# Fitting a helical minibinder to UPF0311 protein AUK25_00475

How can a small helical protein grip a surface where nonpolar groups lie among charged and polar side chains? Covering the former sheds water favorably, but burying the latter is costly unless they find partners. The strands and loops of the bacterial UPF0311 protein AUK25_00475 pose this problem to a 79-residue minibinder. All structures and binding effects here are computed predictions, not laboratory measurements.

Target sequence: MAPKELRKVSIEPSLQLLYTSSVQVGPPLVVGSTPYGERRIIPIKGGAFEGPRLSGKILPGGADWQVIRTDGAAELEARYTLETDDGALIYVLNQGIRSGSKEVMGRLARGEKVHPSEYYFRTRPVFETGAPKYQWLHRIVTVATGERLPDQVIITVYEVT

Starting binder: SEEYRATRLFVRMLSLAPANPEKAELLDRVFDILFAVDGKKRELIRRAYRAAKDRPDRNDPEVLVEILRREAEAIRAER

Computed backbone of the complex, before any changes:
């Protein structure tokens, strides 16, 4: 029997830039070991975002409620607010995974140079807003890449099209 | 504030790089420069903003990367 061709899909997803952001973070609040893993809370102190359809600032007061799992992966759960240049407020829930080899994660934790290609940092932000101009945010799916620096995190968000 | 405006210019530079191999090289260059200043990344971004803010070509990513490189060299020489 001849091998069959792989099934062709009707829609192939692609990515289009939504925005790039710098999330300014404070020192981790280390809660420690819990039944749910190693709990860390990373305060968000502010920042900025820039994209073709929306740009503005990141408001202080949010945090990333991280859990480090027993396999070493960090489960990320950031909650924060964007304020667009035209004054709209947008709630963000950004969940995802940061993982890599023990050596790479150790270098990253010590503040050593680690290129973003050496680790996995992927998230799926979701958005909520009452602003009429930005209601389309409720009807899209996004993914993001992250790059970790000692006092900030670069989060680049893409719409799945 | 000056720090906010500097951060906005920096993220604008990053957002102008499309997601393809040629622009991945640009981003790699930016991160190499940032890590070369060891703990002075925010100062570097502020210095680059001051050097760039009145330039007519301040939105050209290559101009901004060259300014970053120059200011990073200055920071390292001061240490």
């Amino acid at each position: 029997m001849a091998p069959k061709e792989l099934r062709k899909v009707s829609i192939e997803p692609s990515l289009q830039l939504l925005y790039t952001s710098s999330v300014q973070v404070g020192p981790p609040l280390v809660v420690g070991s819990t039944p749910y893993g190693e709990r860390r809370i990373i305060p968000i102190k502010g920042g900025a975002f820039e994209g073709p359809r929306l740009s503005g600032k990141i408001l202080p007061g949010g945090a990333d409620w991280q859990v480090i799992r027993t396999d070493g992966a960090a489960e990320l759960e950031a909650r924060y607010t964007l304020e667009t240049d035209d004054g709209a407020l947008i709630y963000v829930l950004n969940q995802g995974i940061r993982s890599g080899s023990k050596e790479v994660m150790g270098r990253l934790a010590r503040g050593e140079k680690v290129h973003p290609s050496e680790y996995y940092f992927r998230t799926r932000p979701v958005f909520e807003t009452g602003a009429p101009k930005y209601q389309w945010l409720h009807r899209i799916v996004t993914v993001a890449t992250g790059e970790r620096l000692p006092d900030q995190v670069i989060i680049t968000v893409y719409e799945v099209t | 504030s000056e720090e906010y405006r500097a951060t906005r210019l920096f993220v604008r530079m990053l957002s102008l790089a499309p997601a393809n191999p040629e622009k991945a090289e640009l981003l790699d260059r930016v991160f190499d420069i940032l890590f070369a200043v060891d703990g002075k990344k925010r100062e570097l971004i502020r210095r680059a903003y001051r050097a760039a803010k009145d330039r007519p070509d301040r939105n050209d990513p290559e101009v901004l990367v060259e300014i970053l490189r120059r200011e990073a060299e200055a920071i390292r020489a001061e240490r």

Each trial makes several replacements in the binder and is compared with the reference, the best design so far.

## Contacts across the three helices

Problem: Trial 1 makes F10Q in helix 1, and D32W and F35E in helix 2. F10 grazes target Q152 and I154, D32 forms a salt bridge with target K113, and F35 rests on target K113 and L149. What happens?

Solution: The variant is predicted to bind worse and has no reliable pose. Losing a salt bridge and putting a charge beside a leucine could both contribute.

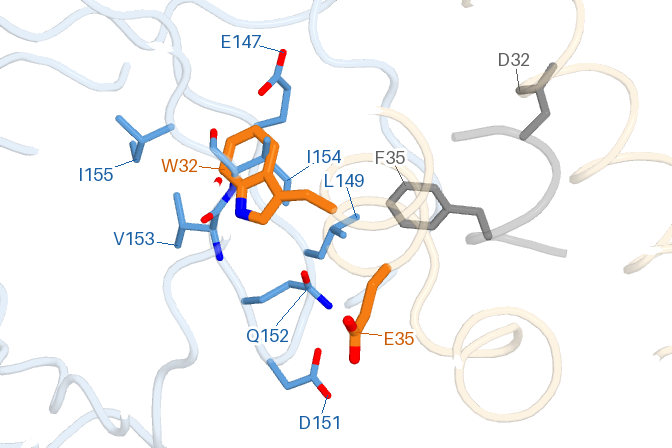
F35E and D32W overlaid on the reference pose near target E147, L149 and I154, with old side chains gray, new ones orange and target residues blue. The close-ups each come from a single predicted structure, whose polar contacts are dashed; only those that persist from model to model count as bonds in the text.

Problem: Binder Y4 lies against target A48 and K57, S15 against target E50, and K41, in helix 3, against target L149 and P150. How do Y4W, S15H and K41I fare in trial 2?

Solution: Predicted binding is worse. No dependable pose emerges, so contacts cannot explain why.

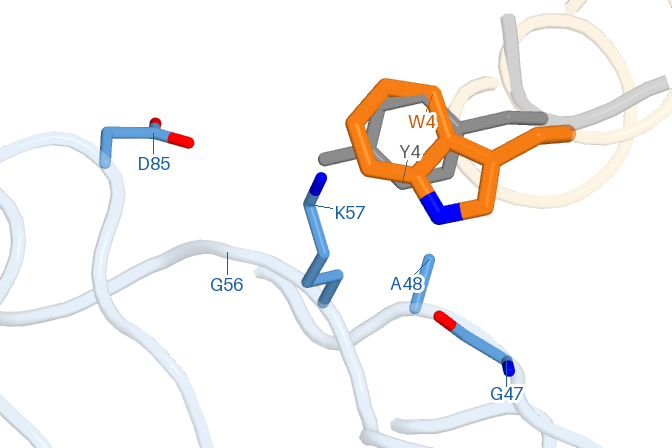
Y4W overlaid on the reference pose near target A48, G56 and K57.

Problem: Trial 3 combines S15F and P18K in helix 1 with R42Q in helix 3. S15 touches target E50, P18 has no steady partner, and R42 pairs with target D151. What follows?

Solution: This design is predicted to bind far better and becomes the reference. F15 spreads over target L17, E50, G51 and P52. K18 lies on target T20, hydrogen-bonds to T156 and forms a salt bridge with E147, while Q42 only brushes target Q24. The ring probably covers surface that serine cannot reach, though the replacements share the credit.

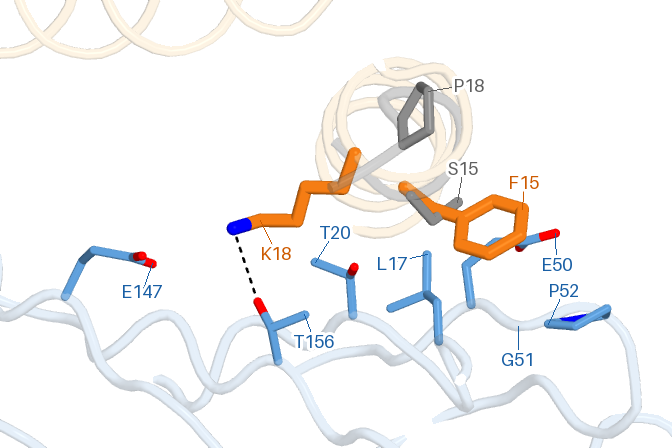
S15F and P18K with target L17, E50, P52, E147 and T156.

## Helix 1 and the surface around target P52

Problem: What do F10H, F15E and F35L do in trial 4? F10 skims target Q152 and I154, F15 covers target L17 and E50 through P52, and F35 meets target K113 and L149.

Solution: The variant is predicted to bind far worse, and its placement is uncertain. A glutamate beside target E50 plausibly brings repulsion while giving up the ring's coverage.

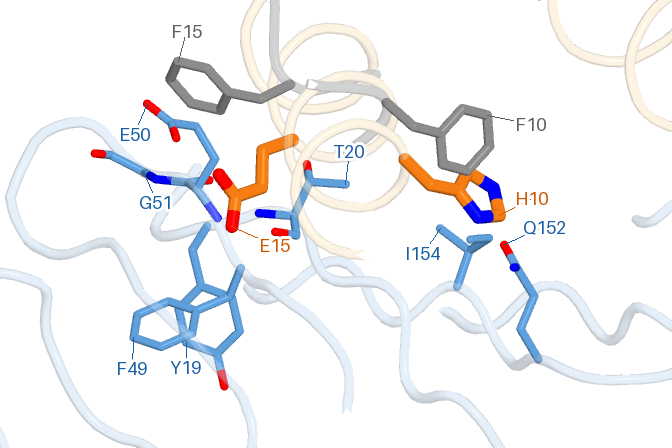
F15E and F10H overlaid on the reference pose near target E50, G51 and I154.

Problem: Trial 5 tries F15M, K18M and Q42I. F15 covers the target's P52 patch, K18 bonds with target E147 and T156, and Q42 brushes target Q24. How do these nonpolar chains compare?

Solution: They are predicted to bind far worse, with no trustworthy pose. Flexible methionine may be a poor substitute for a flat ring, and it cannot make lysine's salt bridge.

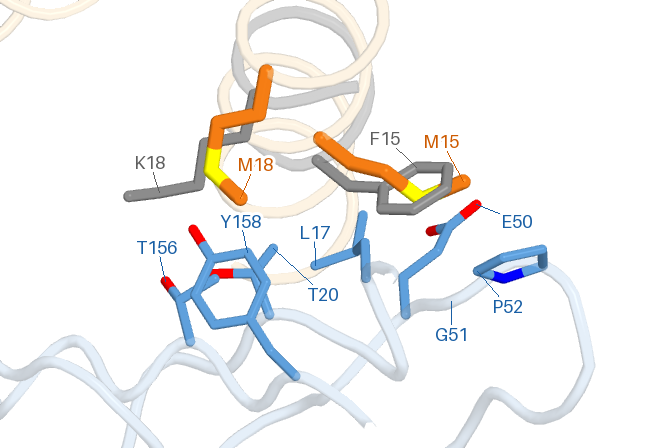
F15M and K18M with target L17, E50, P52 and T156.

Problem: Binder E3 has no steady contact, Y4 hydrogen-bonds to the backbone of target G56, and F15 lies beside target P52. What comes of E3L, Y4P and F15Q in trial 6?

Solution: Far worse binding is predicted, without a settled pose. Proline cannot supply tyrosine's hydrogen bond, and glutamine probably covers the P52 patch less well.

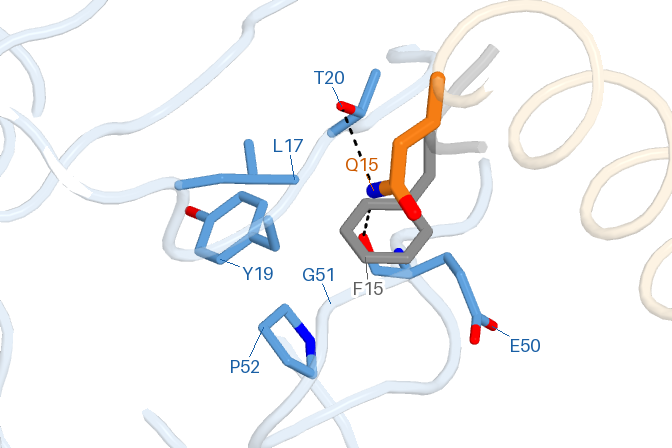
F15Q with target L17, T20, E50 and P52.

## Helices 2 and 3 beside target L149 and D151

Problem: Trial 7 makes F35L, K41T and I45L. F35 rests on target K113 and L149, while K41 and I45 in helix 3 only graze target D151 and Q152, respectively. What is the effect?

Solution: The design is predicted to bind better and becomes the reference. L35 meets target H115 and L149, T41 hydrogen-bonds to target D151 and Q152, and L45 remains peripheral. Binder F10 settles on target S22 and I154, and binder V11 gains a backbone hydrogen bond to target T20, although K18 loses its salt bridge. Shorter side chains at 35 and 41 may let the whole binder seat more closely.

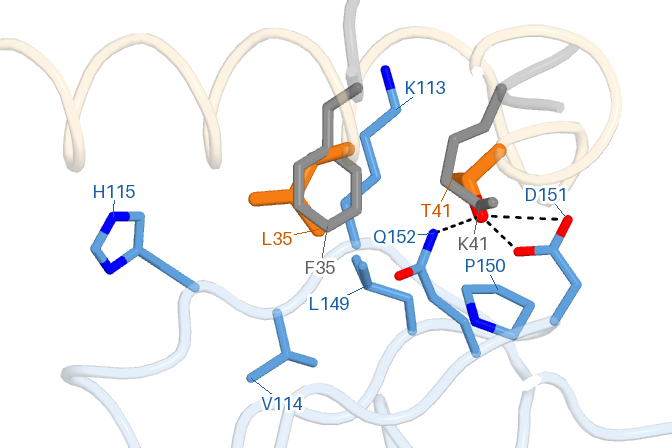
F35L and K41T with target H115, L149, D151 and Q152.

Problem: K18 touches target T156, F31 in helix 2 sits on target P116, E147 and I154, and T41 bonds with target D151 and Q152. How does trial 8 fare with K18R, F31Y and T41K?

Solution: It is predicted to bind far worse. Yet R18 and K41 form salt bridges with target E147 and D151, respectively, and Y31 hydrogen-bonds to the backbone of target V114. These apparently fail to offset the loss of T41's bonds, the ring's contact with target I154 and V11's backbone bond.

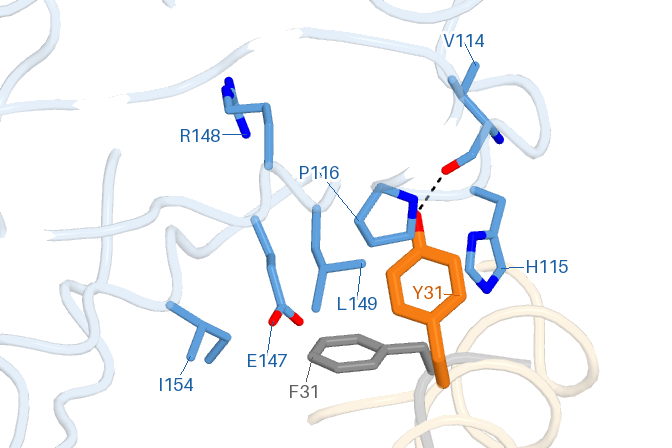
F31Y with target V114, H115, P116 and L149.

Problem: Trial 9 introduces K18Y, F31K and L35F. K18 meets target T156, F31 target P116, E147 and I154, and L35 target H115 and L149. What results?

Solution: Predicted binding is worse. Y18 lies on target T20 and T156, K31 on P116 and L149, and F35 on K113, L149 and P150. Binder positions 10 and 31 both lose target I154, suggesting poorer nonpolar packing there.

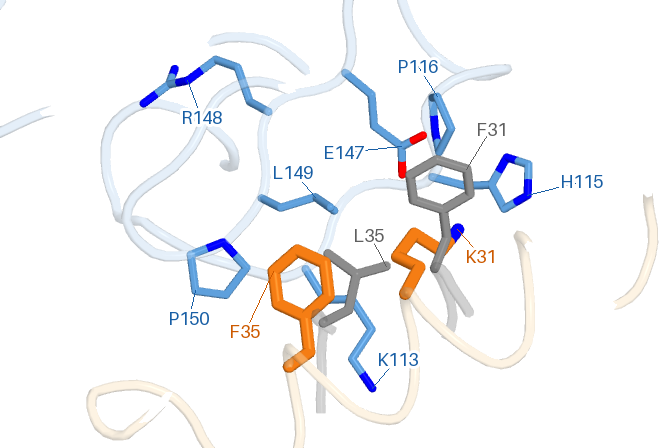
L35F and F31K with target K113, P116, L149 and P150.

Problem: What if trial 10 restores starting residues through F15S, L35F and T41K? F15 spans target L17, T20 and E50 through P52, L35 meets target H115 and L149, and T41 bonds with target D151 and Q152.

Solution: The variant is predicted to bind far worse. S15 offers only a hydrogen bond to the backbone of target E50, F35 touches target K113, and K41 grazes target P150. Both ends of the interface appear to loosen.

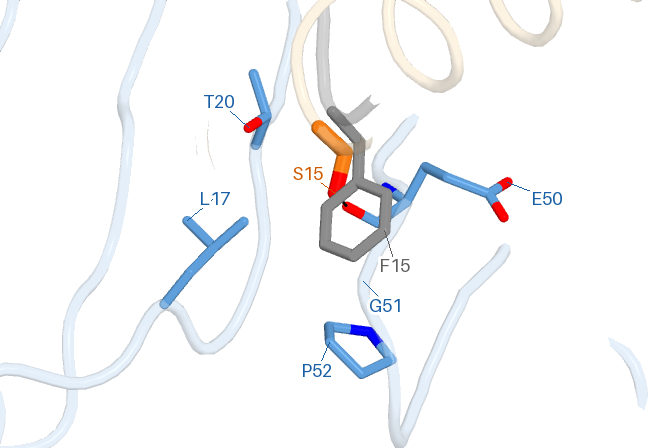
F15S with target L17, T20, E50 and P52.

## The middle of the interface and its edges

Problem: Trial 11 makes F10Y, V11E and L34Q. F10 rests on target S22 and I154, V11 nestles among target S21, S22 and A48 through E50, and L34 in helix 2 touches target L149. How does added polarity fare?

Solution: Far worse binding is predicted, and no reliable pose is found. Burying a charge in valine's enclosed position is a likely cost, though it is not tested alone.

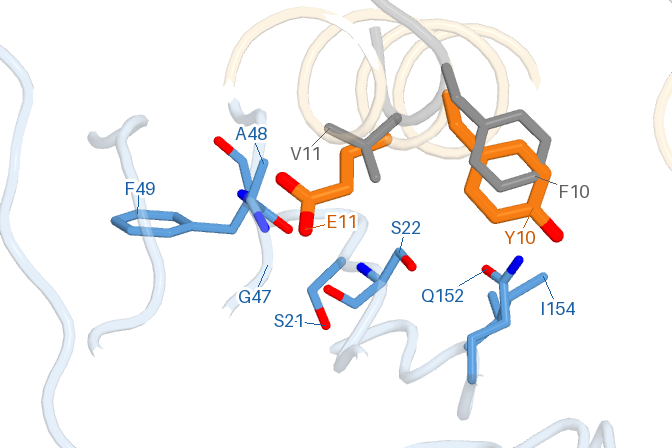
V11E and F10Y overlaid on the reference pose near target S22, A48, F49 and I154.

Problem: F10 and F31 both touch target I154, and the binder's loop residue G39 skims target P150 and D151. What do F10M, F31R and G39F bring in trial 12?

Solution: This combination is predicted to bind far worse. R31 bonds with target H115 and E147 and F39 lies on target P150, but M10 makes only glancing contacts. Removing both rings from target I154 may outweigh the gains.

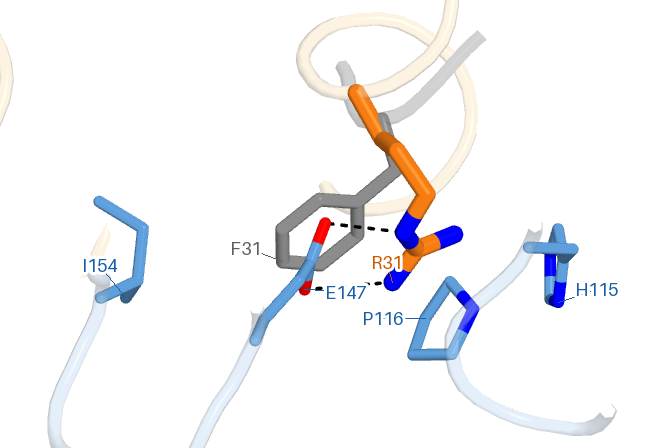
F31R with target H115, P116, E147 and I154.

Problem: Trial 13 tests Y4F, F15R and L35F. Y4 lies on target A48, G56 and K57, F15 on the target's P52 patch, and L35 on target H115 and L149. Which way does it go?

Solution: It is predicted to bind worse. F4 keeps tyrosine's partners, F35 shifts toward target K113 and P150, and R15 retains most of the ring's contacts while pairing with target E50. Arginine's long chain and flat tip may partly mimic the ring, but V11's backbone bond and T41's bond to target Q152 disappear.

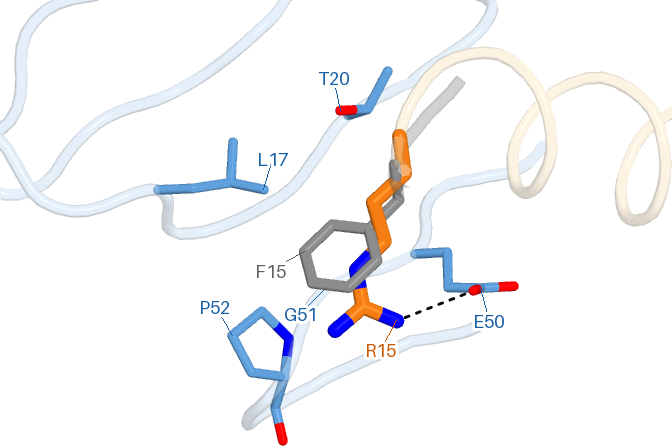
F15R with target L17, E50, G51 and P52.

## The length of helix 1 and its neighbors

Problem: Binder R8 forms salt bridges with target E50 and D85, A19 brushes target L17, and L45 brushes target Q24 and Q152. What follows R8D, A19R and L45I in trial 14?

Solution: Binding is predicted to be far worse, with no dependable pose. Aspartate facing these acidic residues probably turns attraction into repulsion.

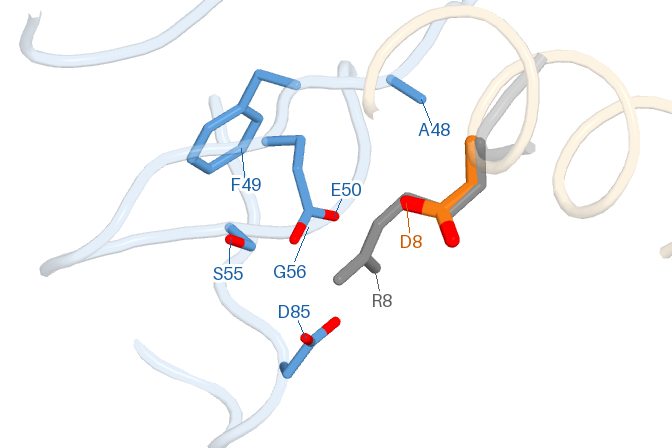
R8D overlaid on the reference pose near target E50, S55 and D85.

Problem: Trial 15 applies R8P, F10V and L34A. R8 pairs with target E50 and D85, F10 covers target S22 and I154, and L34 meets target L149. How do smaller residues do?

Solution: They are predicted to bind far worse, leaving the pose uncertain. Proline removes the charge and may distort helix 1, while valine and alanine offer less packing surface.

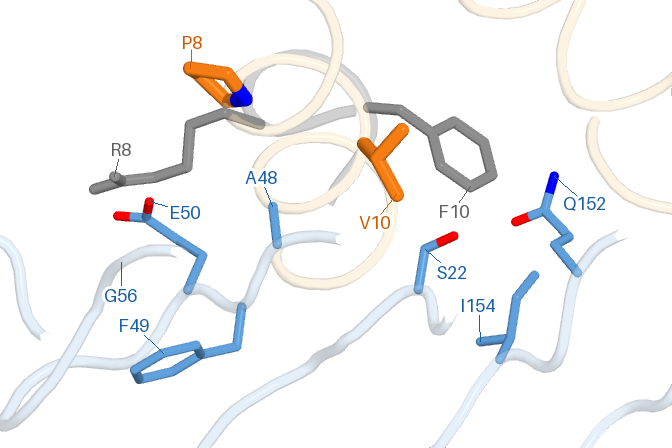
R8P and F10V overlaid on the reference pose near target S22, E50 and I154.

Problem: F15 covers the target's P52 patch, A19 grazes target L17, and binder loop residue R58 has no steady partner. What do F15T, A19S and R58K do in trial 16?

Solution: The prediction is for far worse binding. S19 and K58 change little in their contacts, whereas T15 keeps only target E50, touching it and hydrogen-bonding to its backbone. Lost coverage at position 15 is the likeliest cause.

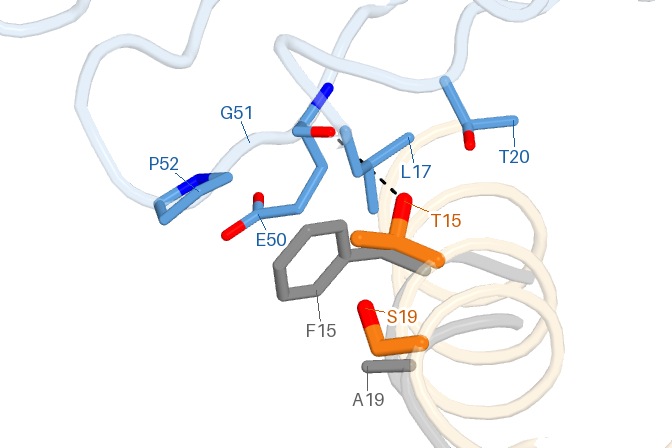
F15T and A19S with target L17, E50, G51 and P52.

Problem: Trial 17 makes F10Q, D38H and T41D. F10 rests on target S22 and I154, binder loop residue D38 skims target G111, and T41 bonds with target D151 and Q152. What happens?

Solution: The variant is predicted to bind far worse. Q10 trades its packing for a hydrogen bond to target Q152, and H38 and D41 have no steady partners. Target D151 may repel D41, and binder Q42 also loses its backbone bond to D151.

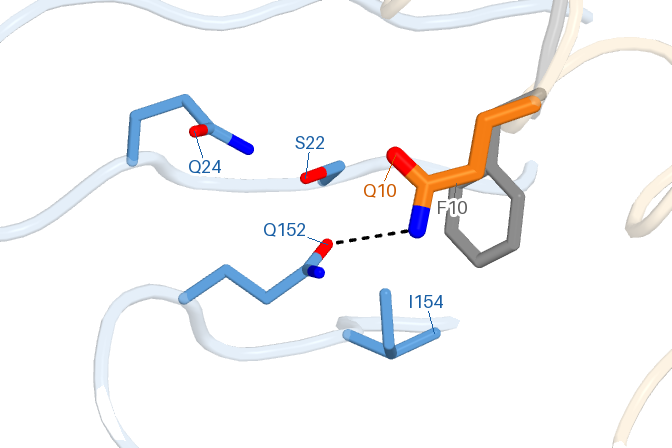
F10Q with target S22, Q24, Q152 and I154.

## What the target wants from a binder

The best design comes from trial 7 and carries S15F, P18K, R42Q, F35L, K41T and I45L. It has a confidently modelled interface and is predicted to bind far better than the start.

Final binder: SEEYRATRLFVRMLFLAKANPEKAELLDRVFDILLAVDGKTQELLRRAYRAAKDRPDRNDPEVLVEILRREAEAIRAER

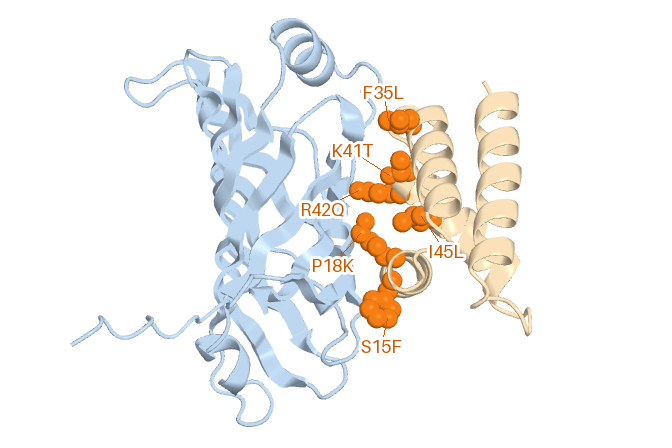
The final complex, with the target pale blue, the binder pale orange and side chains that differ from the start as orange spheres.

Since replacements always come in groups, preferences at single positions are inferences. Along helix 1, the predictions favor a flat nonpolar ring at 15 over target L17 and P52, a compact nonpolar residue at 11, and a positive charge at 8 facing target E50 and D85. Binder Y4, T7, R12, L14 and K18 extend this face.

They also favor phenylalanines at binder positions 10 and 31 around target I154, leucines at 34 and 35 against target L149, and neutral hydrogen-bonding residues at 41 and 42 beside target D151, Q152 and Q24.

The predictions disfavor acids at binder positions 8, 11, 15 and 41, small residues at 15, and proline at 4 or 8. Above all, they discourage trading well-fitted nonpolar packing for an extra salt bridge or hydrogen bond.